The target is a DUF6869 domain-containing protein from Alphaproteobacteria.

Target sequence: MGQNRYRDELERALARSDAKSLRDTISVYHQFAALDGKAAQSFYDDNSVEIDAVILSVNDPDKAFAYLALSTSMFDEPRFLMLMAAGPLENLMKKPRREVIGRIVAEARKNPRFRWMLTGVYLHAISDDARLAIAPLIAGMSSEGPVPDRSS

Starting minibinder: MSMKSILKLKLEVLAARAGSDEDGVDELMDFYFEVLRELKELDPEFAERATERLAEIRYEFYDLEENGEGSLEEIKEKFVAALEEVAESI

Predicted structure:
């Protein structure tokens, strides 16, 4: 039971039949996040399907977890990881089913970057159950601290 | 990053979406009200002024929808300006 390919969210994301598409999509979002002003507006016009897929991923939690896990593996910029924290990660916790809270807690224990991203979540925006579950995981941590290393 | 800096990022993303032709303005205004609600706990007087400005823009949008009065381009320009102004001031 509990096979290695599904023991964390990154392995789960990479095992998906659409894994390449998810990586391409999050790469588009990463490019978008680096732009501002008219350039960002023009890029969004050309890539709204991909960008909205990330922004609205709460509607498909397996995809949201995949985008979050892929982000921790593919990118190092604290600004981008905190944007993902304040968007898809926070959104997962606004009206979470119990199993979603459990997945967040389990992933935070296994992936130091995912745990650090929880410090970027606005605690007053999420459910009481989610807030109680994640508060001990982030105690003594700060969104202003350094991004933890990727797993080696 | 401070929480104010993280809210700034959310507003910058909204501004880019609000300036494009691809998304519904009303739905983006809902997201902006959510961000302003979060900002209210950090800077309540500023957030209240921003909320009042957004409400005025939303009424203009409703006038356009209901009566064909006004210009979607002008409403979007006001909305983008409001988003950028708040993001700059944080």
């Amino acid at each position: 039971m509990g096979q290695n390919r599904y023991r964390d969210e990154l392995e789960r994301a990479l095992a998906r039949s659409d894994a390449k598409s998810l990586r391409d999509t999050i790469s588009v979002y990463h490019q978008f996040a680096a732009l501002d002003g008219k350039a960002a507006q023009s890029f969004y016009d050309d890539n709204s399907v991909e960008i909205d897929a990330v922004i609205l991923s709460v509607n498909d939690p397996d995809k949201a977890f995949a985008y979050l896990a892929l982000s921790t593996s593919m990118f190092d910029e604290p600004r981008f990881l905190m944007l993902m924290a304040a968007g898809p990660l926070e959104n997962l916790m606004k009206k979470p089913r119990r199993e979603v809270i459990g997945r967040i807690v389990a992933e935070a224990r296994k992936n130091p970057r995912f745990r650090w991203m929880l410090t970027g979540v606005y605690l007053h925006a999420i459910s009481d159950d989610a807030r109680l579950a994640i508060a001990p995981l982030i105690a003594g941590m700060s969104s202003e601290g350094p991004v933890p290393d990727r797993s080696s | 990053m401070s929480m104010k800096s993280i809210l700034k990022l959310k507003l910058e993303v909204l501004a880019a979406r609000a300036g494009s032709d691809e998304d519904g303005v009303d739905e983006l205004m809902d997201f902006y009200f959510e961000v302003l609600r979060e900002l209210k706990e950090l800077d309540p007087e500023f957030a209240e002024r921003a909320t009042e400005r957004l409400a005025e823009i939303r009424y203009e949008f409703y006038d356009l929808e209901e009566n064909g009065e006004g210009s979607l381009e002008e409403i979007k320009e006001k909305f983008v300006a409001a988003l950028e102004e708040v993001a700059e001031s944080i």

All structures and outcomes here are a model's predictions, untested by experiment.

## E12D and R17K

Can two charged residues on binder helix 1 be shortened? E12 forms a salt bridge with target R79, while R17 pairs with target D52 and rests against Y44 and I55.

With E12D and R17K, the design is far less likely to bind, by the model, which cannot place it reliably. Reach may matter as well as charge. The starting design remains the baseline.

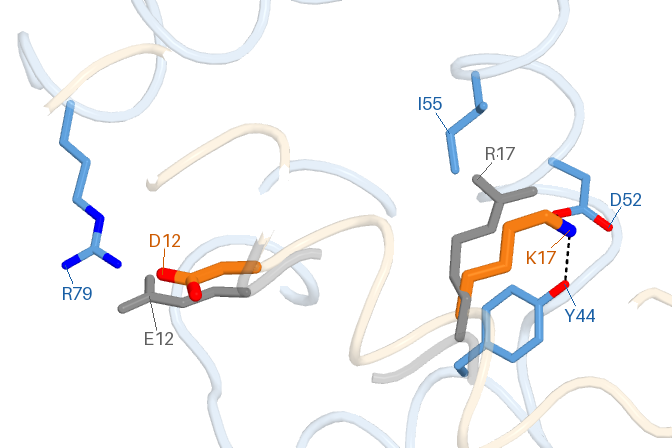
R17K and E12D, with old side chains gray, new ones orange and target Y44, D52, I55 and R79 blue. Only one of the repeated predictions is pictured each time, with dashes for its possible hydrogen bonds; a bond that most other predictions lack is treated as absent in the text.

## E22K and E38L

What about E22K with E38L? Binder E22 touches target S48, and binder E38 lies against target Y122, near the similarly charged E90.

The pair underperforms in silico. K22 finds no steady partner, L38 only grazes target Y122 and H124, and binder E41 loses its hold on Y122, perhaps outweighing any relief from repulsion.

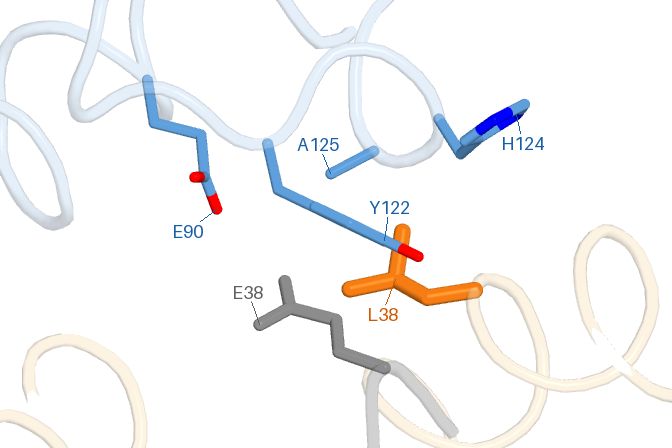
E38L beside target E90, Y122, H124 and A125.

## S2M and E38D

Does keeping the acid with E38D help, alongside S2M? Binder S2 brushes target E144, while E38 leans on target Y122.

The combination is predicted to be very damaging. No dependable binding arrangement emerges, so contacts cannot explain the loss.

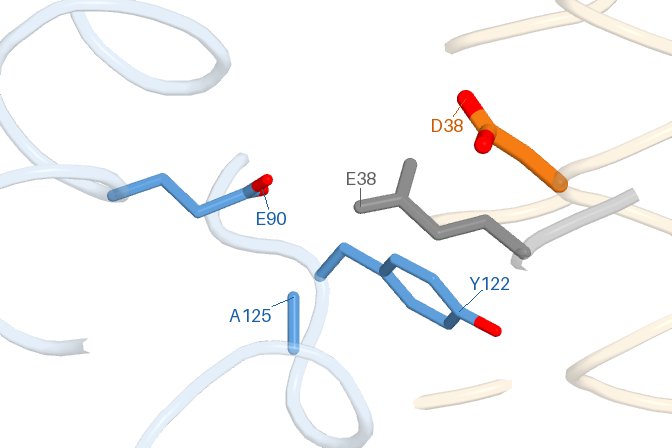
E38D near target E90, Y122 and A125.

## M1T and E12D

What happens when M1T accompanies E12D? Both original residues contact target R79, and M1 also touches target M82 and hydrogen-bonds to the backbone of S143.

A much weaker binder is expected, and its placement is uncertain. Both side chains are shorter and may struggle to reach R79.

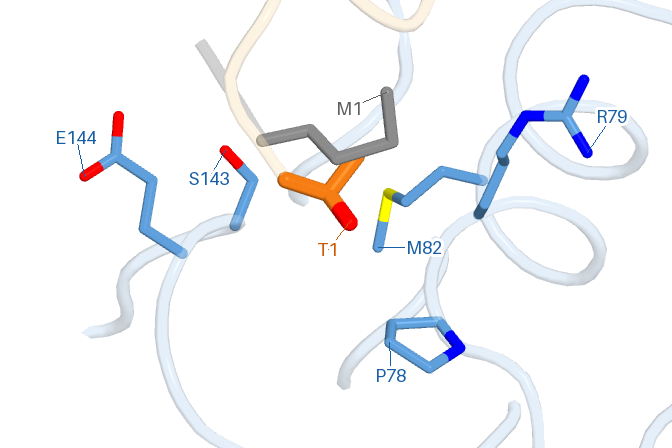
M1T with target P78, R79, M82, S143 and E144.

## G19I and E22G

Can the end of helix 1 and its adjoining loop take G19I and E22G? Binder G19 skims target Q41, and E22 meets target S48.

This design falls far below the baseline in silico, with no convincing fit to the target. Isoleucine might crowd the helix end, or glycine might loosen the loop.

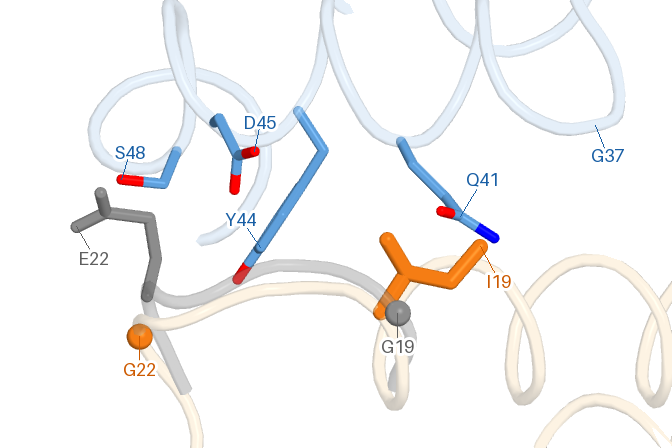
G19I and E22G, overlaid on the baseline's pose, near target Q41, Y44, D45 and S48.

## A16Q and G19T

Is there room for A16Q and G19T? Binder A16 nestles against target F32 and A40, with G19 close to target Q41.

The model finds binding much less likely and settles on no reliable complex. Larger, polar side chains may prevent the helix from approaching closely.

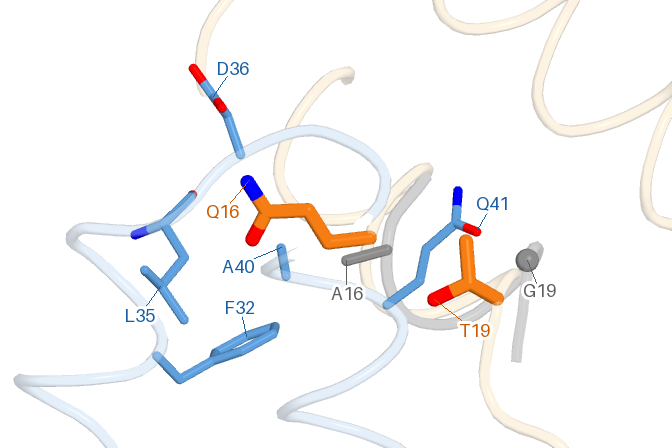
A16Q and G19T, overlaid on the baseline's pose, near target F32, A40 and Q41.

## M1H and I6N

How do the more polar M1H and I6N fare? Binder M1 and I6 share target M82, and I6 also touches target G120.

They are predicted to be severely damaging, leaving no trustworthy contacts to inspect. Losing hydrophobic cover over M82 is a plausible cause.

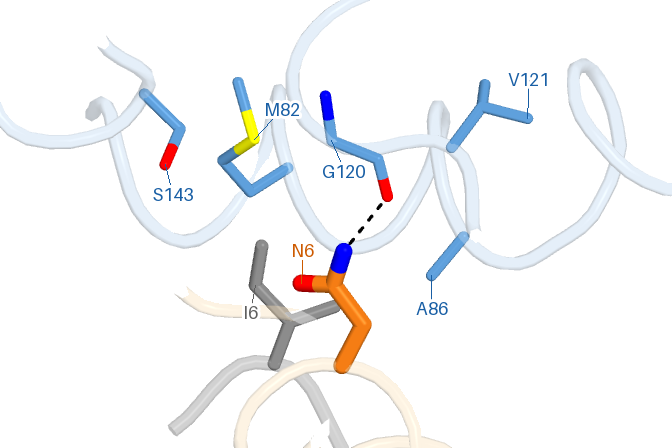
I6N among target M82, A86, G120, V121 and S143.

## D21K and E22K

What if D21K and E22K reverse two charges in the binder's loop? D21 lightly touches target D45, and E22 sits against target S48.

This design outperforms in silico and becomes the baseline. K21 rests on target D45, and both lysines form hydrogen bonds with it involving backbone atoms, although binder E12 loses its salt bridge. A positive loop probably suits the acidic surface around target D45 and D52. E22K also appeared in a losing pair, so its value may depend on its company.

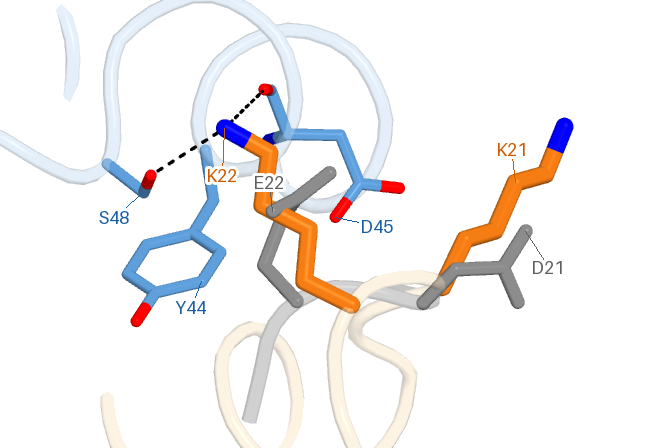
E22K and D21K facing target Y44, D45 and S48.

## M1Y and K10I

What do M1Y and K10I bring? Binder M1 covers target R79 and M82. Binder K10 pairs with target E90 and hydrogen-bonds to the backbone of A86, near the positive K94.

The result is expected to be a weaker binder. Y1 keeps methionine's contacts and adds target P78, but I10 merely touches A86. Losing lysine's polar interactions may be the larger cost.

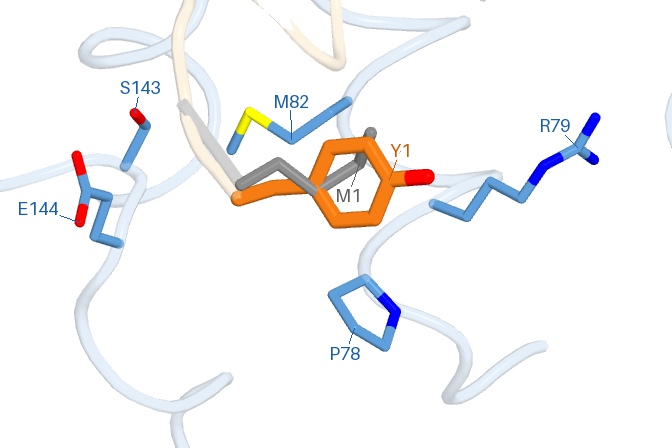
M1Y against target P78, R79, M82, S143 and E144.

## I6L and G19N

How does the interface respond to I6L and G19N? Binder I6 contacts target M82, while G19 just reaches target Q41 and D45.

Binding becomes far less likely, by the model. L6 touches target M82 and G120, and N19 meets Q41, but binder S20 and K21 lose hydrogen bonds to D45. A side chain at position 19 may displace the loop, consistent with both earlier replacements there.

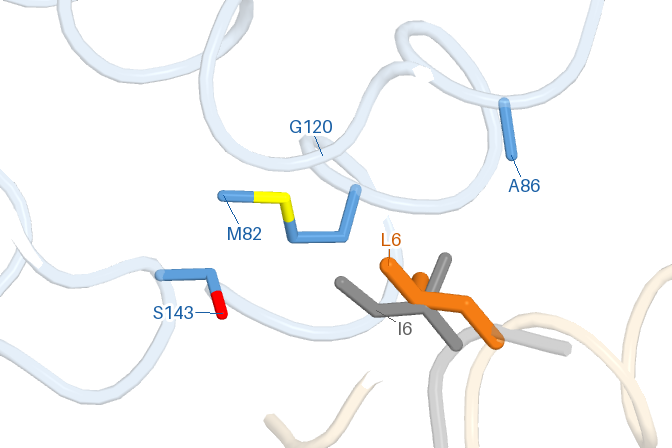
I6L alongside target M82, A86, G120 and S143.

## S2V and L42V

Do two valines, S2V and L42V, suit the site? Binder S2 grazes target S143 and E144, and L42 on helix 2 touches target Y122.

The design underperforms badly in silico. V2 engages target M82, S143 and E144, and V42 adds a backbone hydrogen bond to target H124. However, binder M1 loses its packing and its backbone pairing with S143, which the new contacts apparently cannot replace.

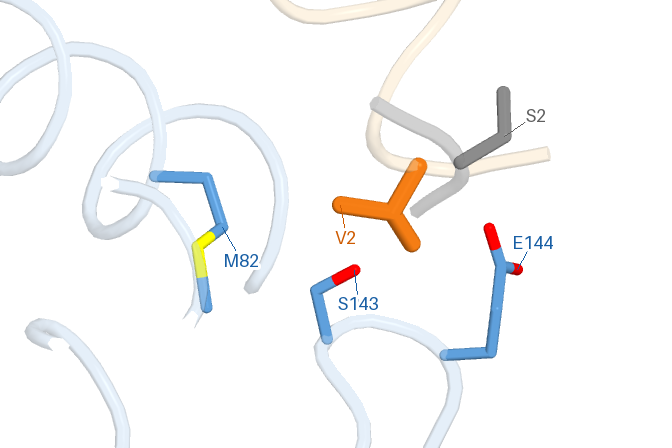
S2V next to target M82, S143 and E144.

## E41D and F46L

What follows from E41D and F46L? Binder E41 now pairs with target K94 and touches A125, while F46 on helix 3 has no lasting target contact.

These mutations are predicted to be advantageous and join the baseline. D41 hydrogen-bonds to target Y122 and H124 and rests against Y122, and binder E12 regains its salt bridge. The shorter acid may fit this patch better, though L46, still off the interface, could contribute through the fold.

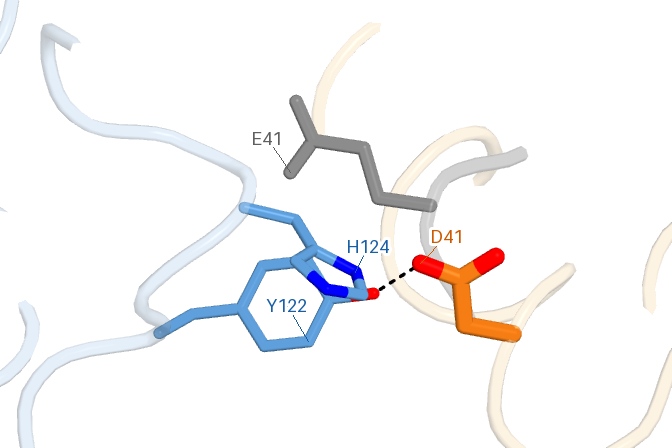
E41D with target Y122 and H124, the previous binder overlaid on the new pose.

## K22Y and E38R

How do K22Y and E38R compare? In this baseline, binder K22 lies on target Y44 and pairs with D52, while binder E38 touches target Y122 near E90.

The model expects weaker binding. R38 gains a salt bridge with target E90 but approaches the positive K94, Y22 has no stable partner, and binder D41 loses its bond to target H124. These costs seem to exceed the gain.

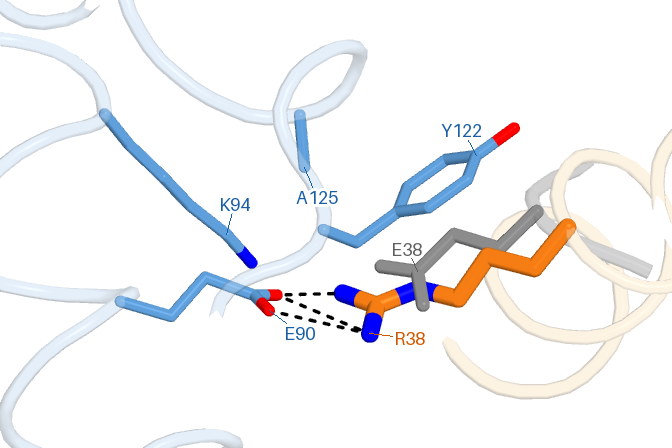
E38R amid target E90, K94, Y122 and A125.

## S5E and V86T

Do S5E on helix 1 and V86T on helix 4 matter? Neither original binder residue consistently touches the target.

Both are predicted to be tolerated, with about the same result, and are not carried forward. The new side chains also stay clear of the target, probably explaining the lack of change, although binder D41 loses its bond to target H124.

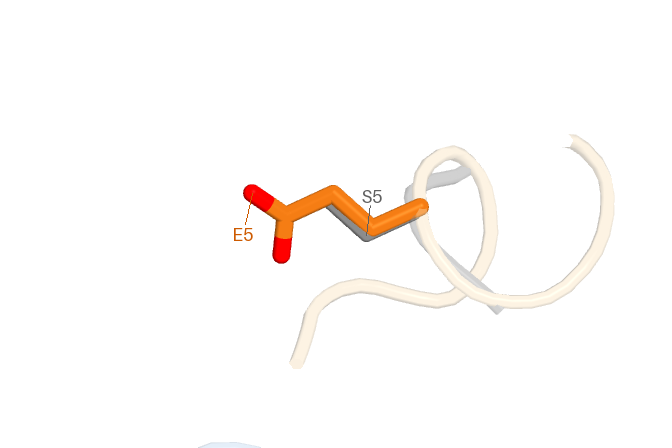
S5E, with no target residue close enough to draw.

## F33E and E60A

And F33E on helix 2 with E60A on helix 3? These binder positions also lack steady target contacts.

This pair underperforms in silico. Neither new residue engages the target, yet the binder shifts and its M1 loses contacts with target R79 and S143. Replacing a hydrophobic ring with a charge may disturb how the helices pack.

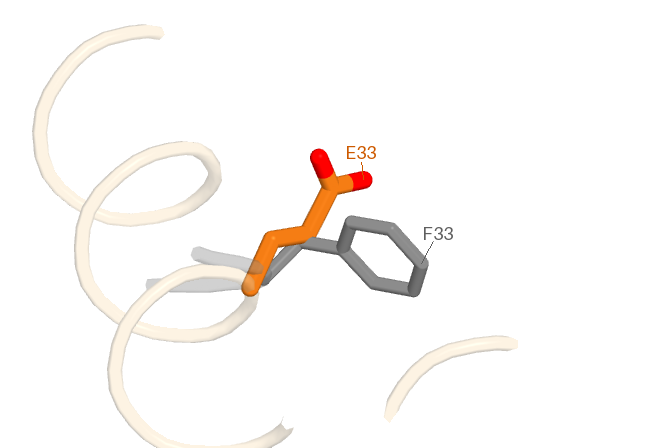
F33E, with the baseline binder overlaid on the new pose and no target residue close enough to draw.

## What the target wants

The best design carries D21K, E22K, E41D and F46L. By the model, it is far more likely to bind than the start, and its interface is confidently predicted.

Final sequence: MSMKSILKLKLEVLAARAGSKKDGVDELMDFYFEVLRELKDLDPELAERATERLAEIRYEFYDLEENGEGSLEEIKEKFVAALEEVAESI

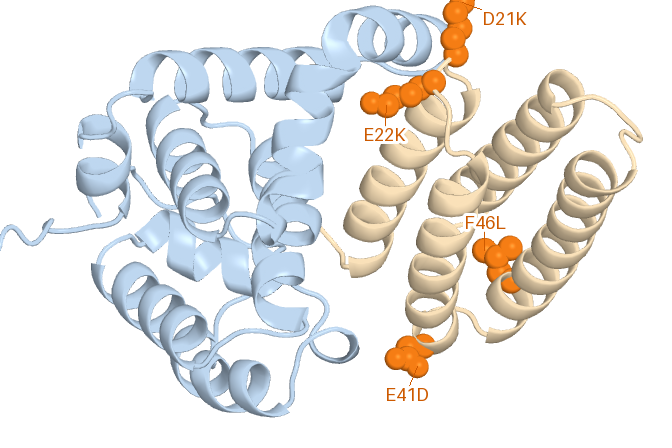
The final complex, with the target pale blue, the binder pale orange and mutated side chains as orange spheres.

The predictions favor a hydrophobic stripe of binder M1, I6, L9, V13 and A16 across target M82, L83 and F32, with M1's backbone paired to target S143. Long, charged side chains flank it, binder K10 meeting target E90 and binder E12 meeting target R79, while binder R17 lies on target Y44 and I55.

They also favor lysines at binder positions 21 and 22, facing target D45 and D52, and a short acid at binder position 41, tested only with L46, beside target Y122 and H124.

The changes they discourage are enlarging binder A16 or G19, shortening E12, replacing M1, I6, K10 or E38, and putting a charge at F33. Every mutation came in a pair, so these individual lessons are inferences. Across the designs, the model rarely rewards new contacts that come at the expense of the binder's N-terminal anchor or its loop's hold on the acidic patch.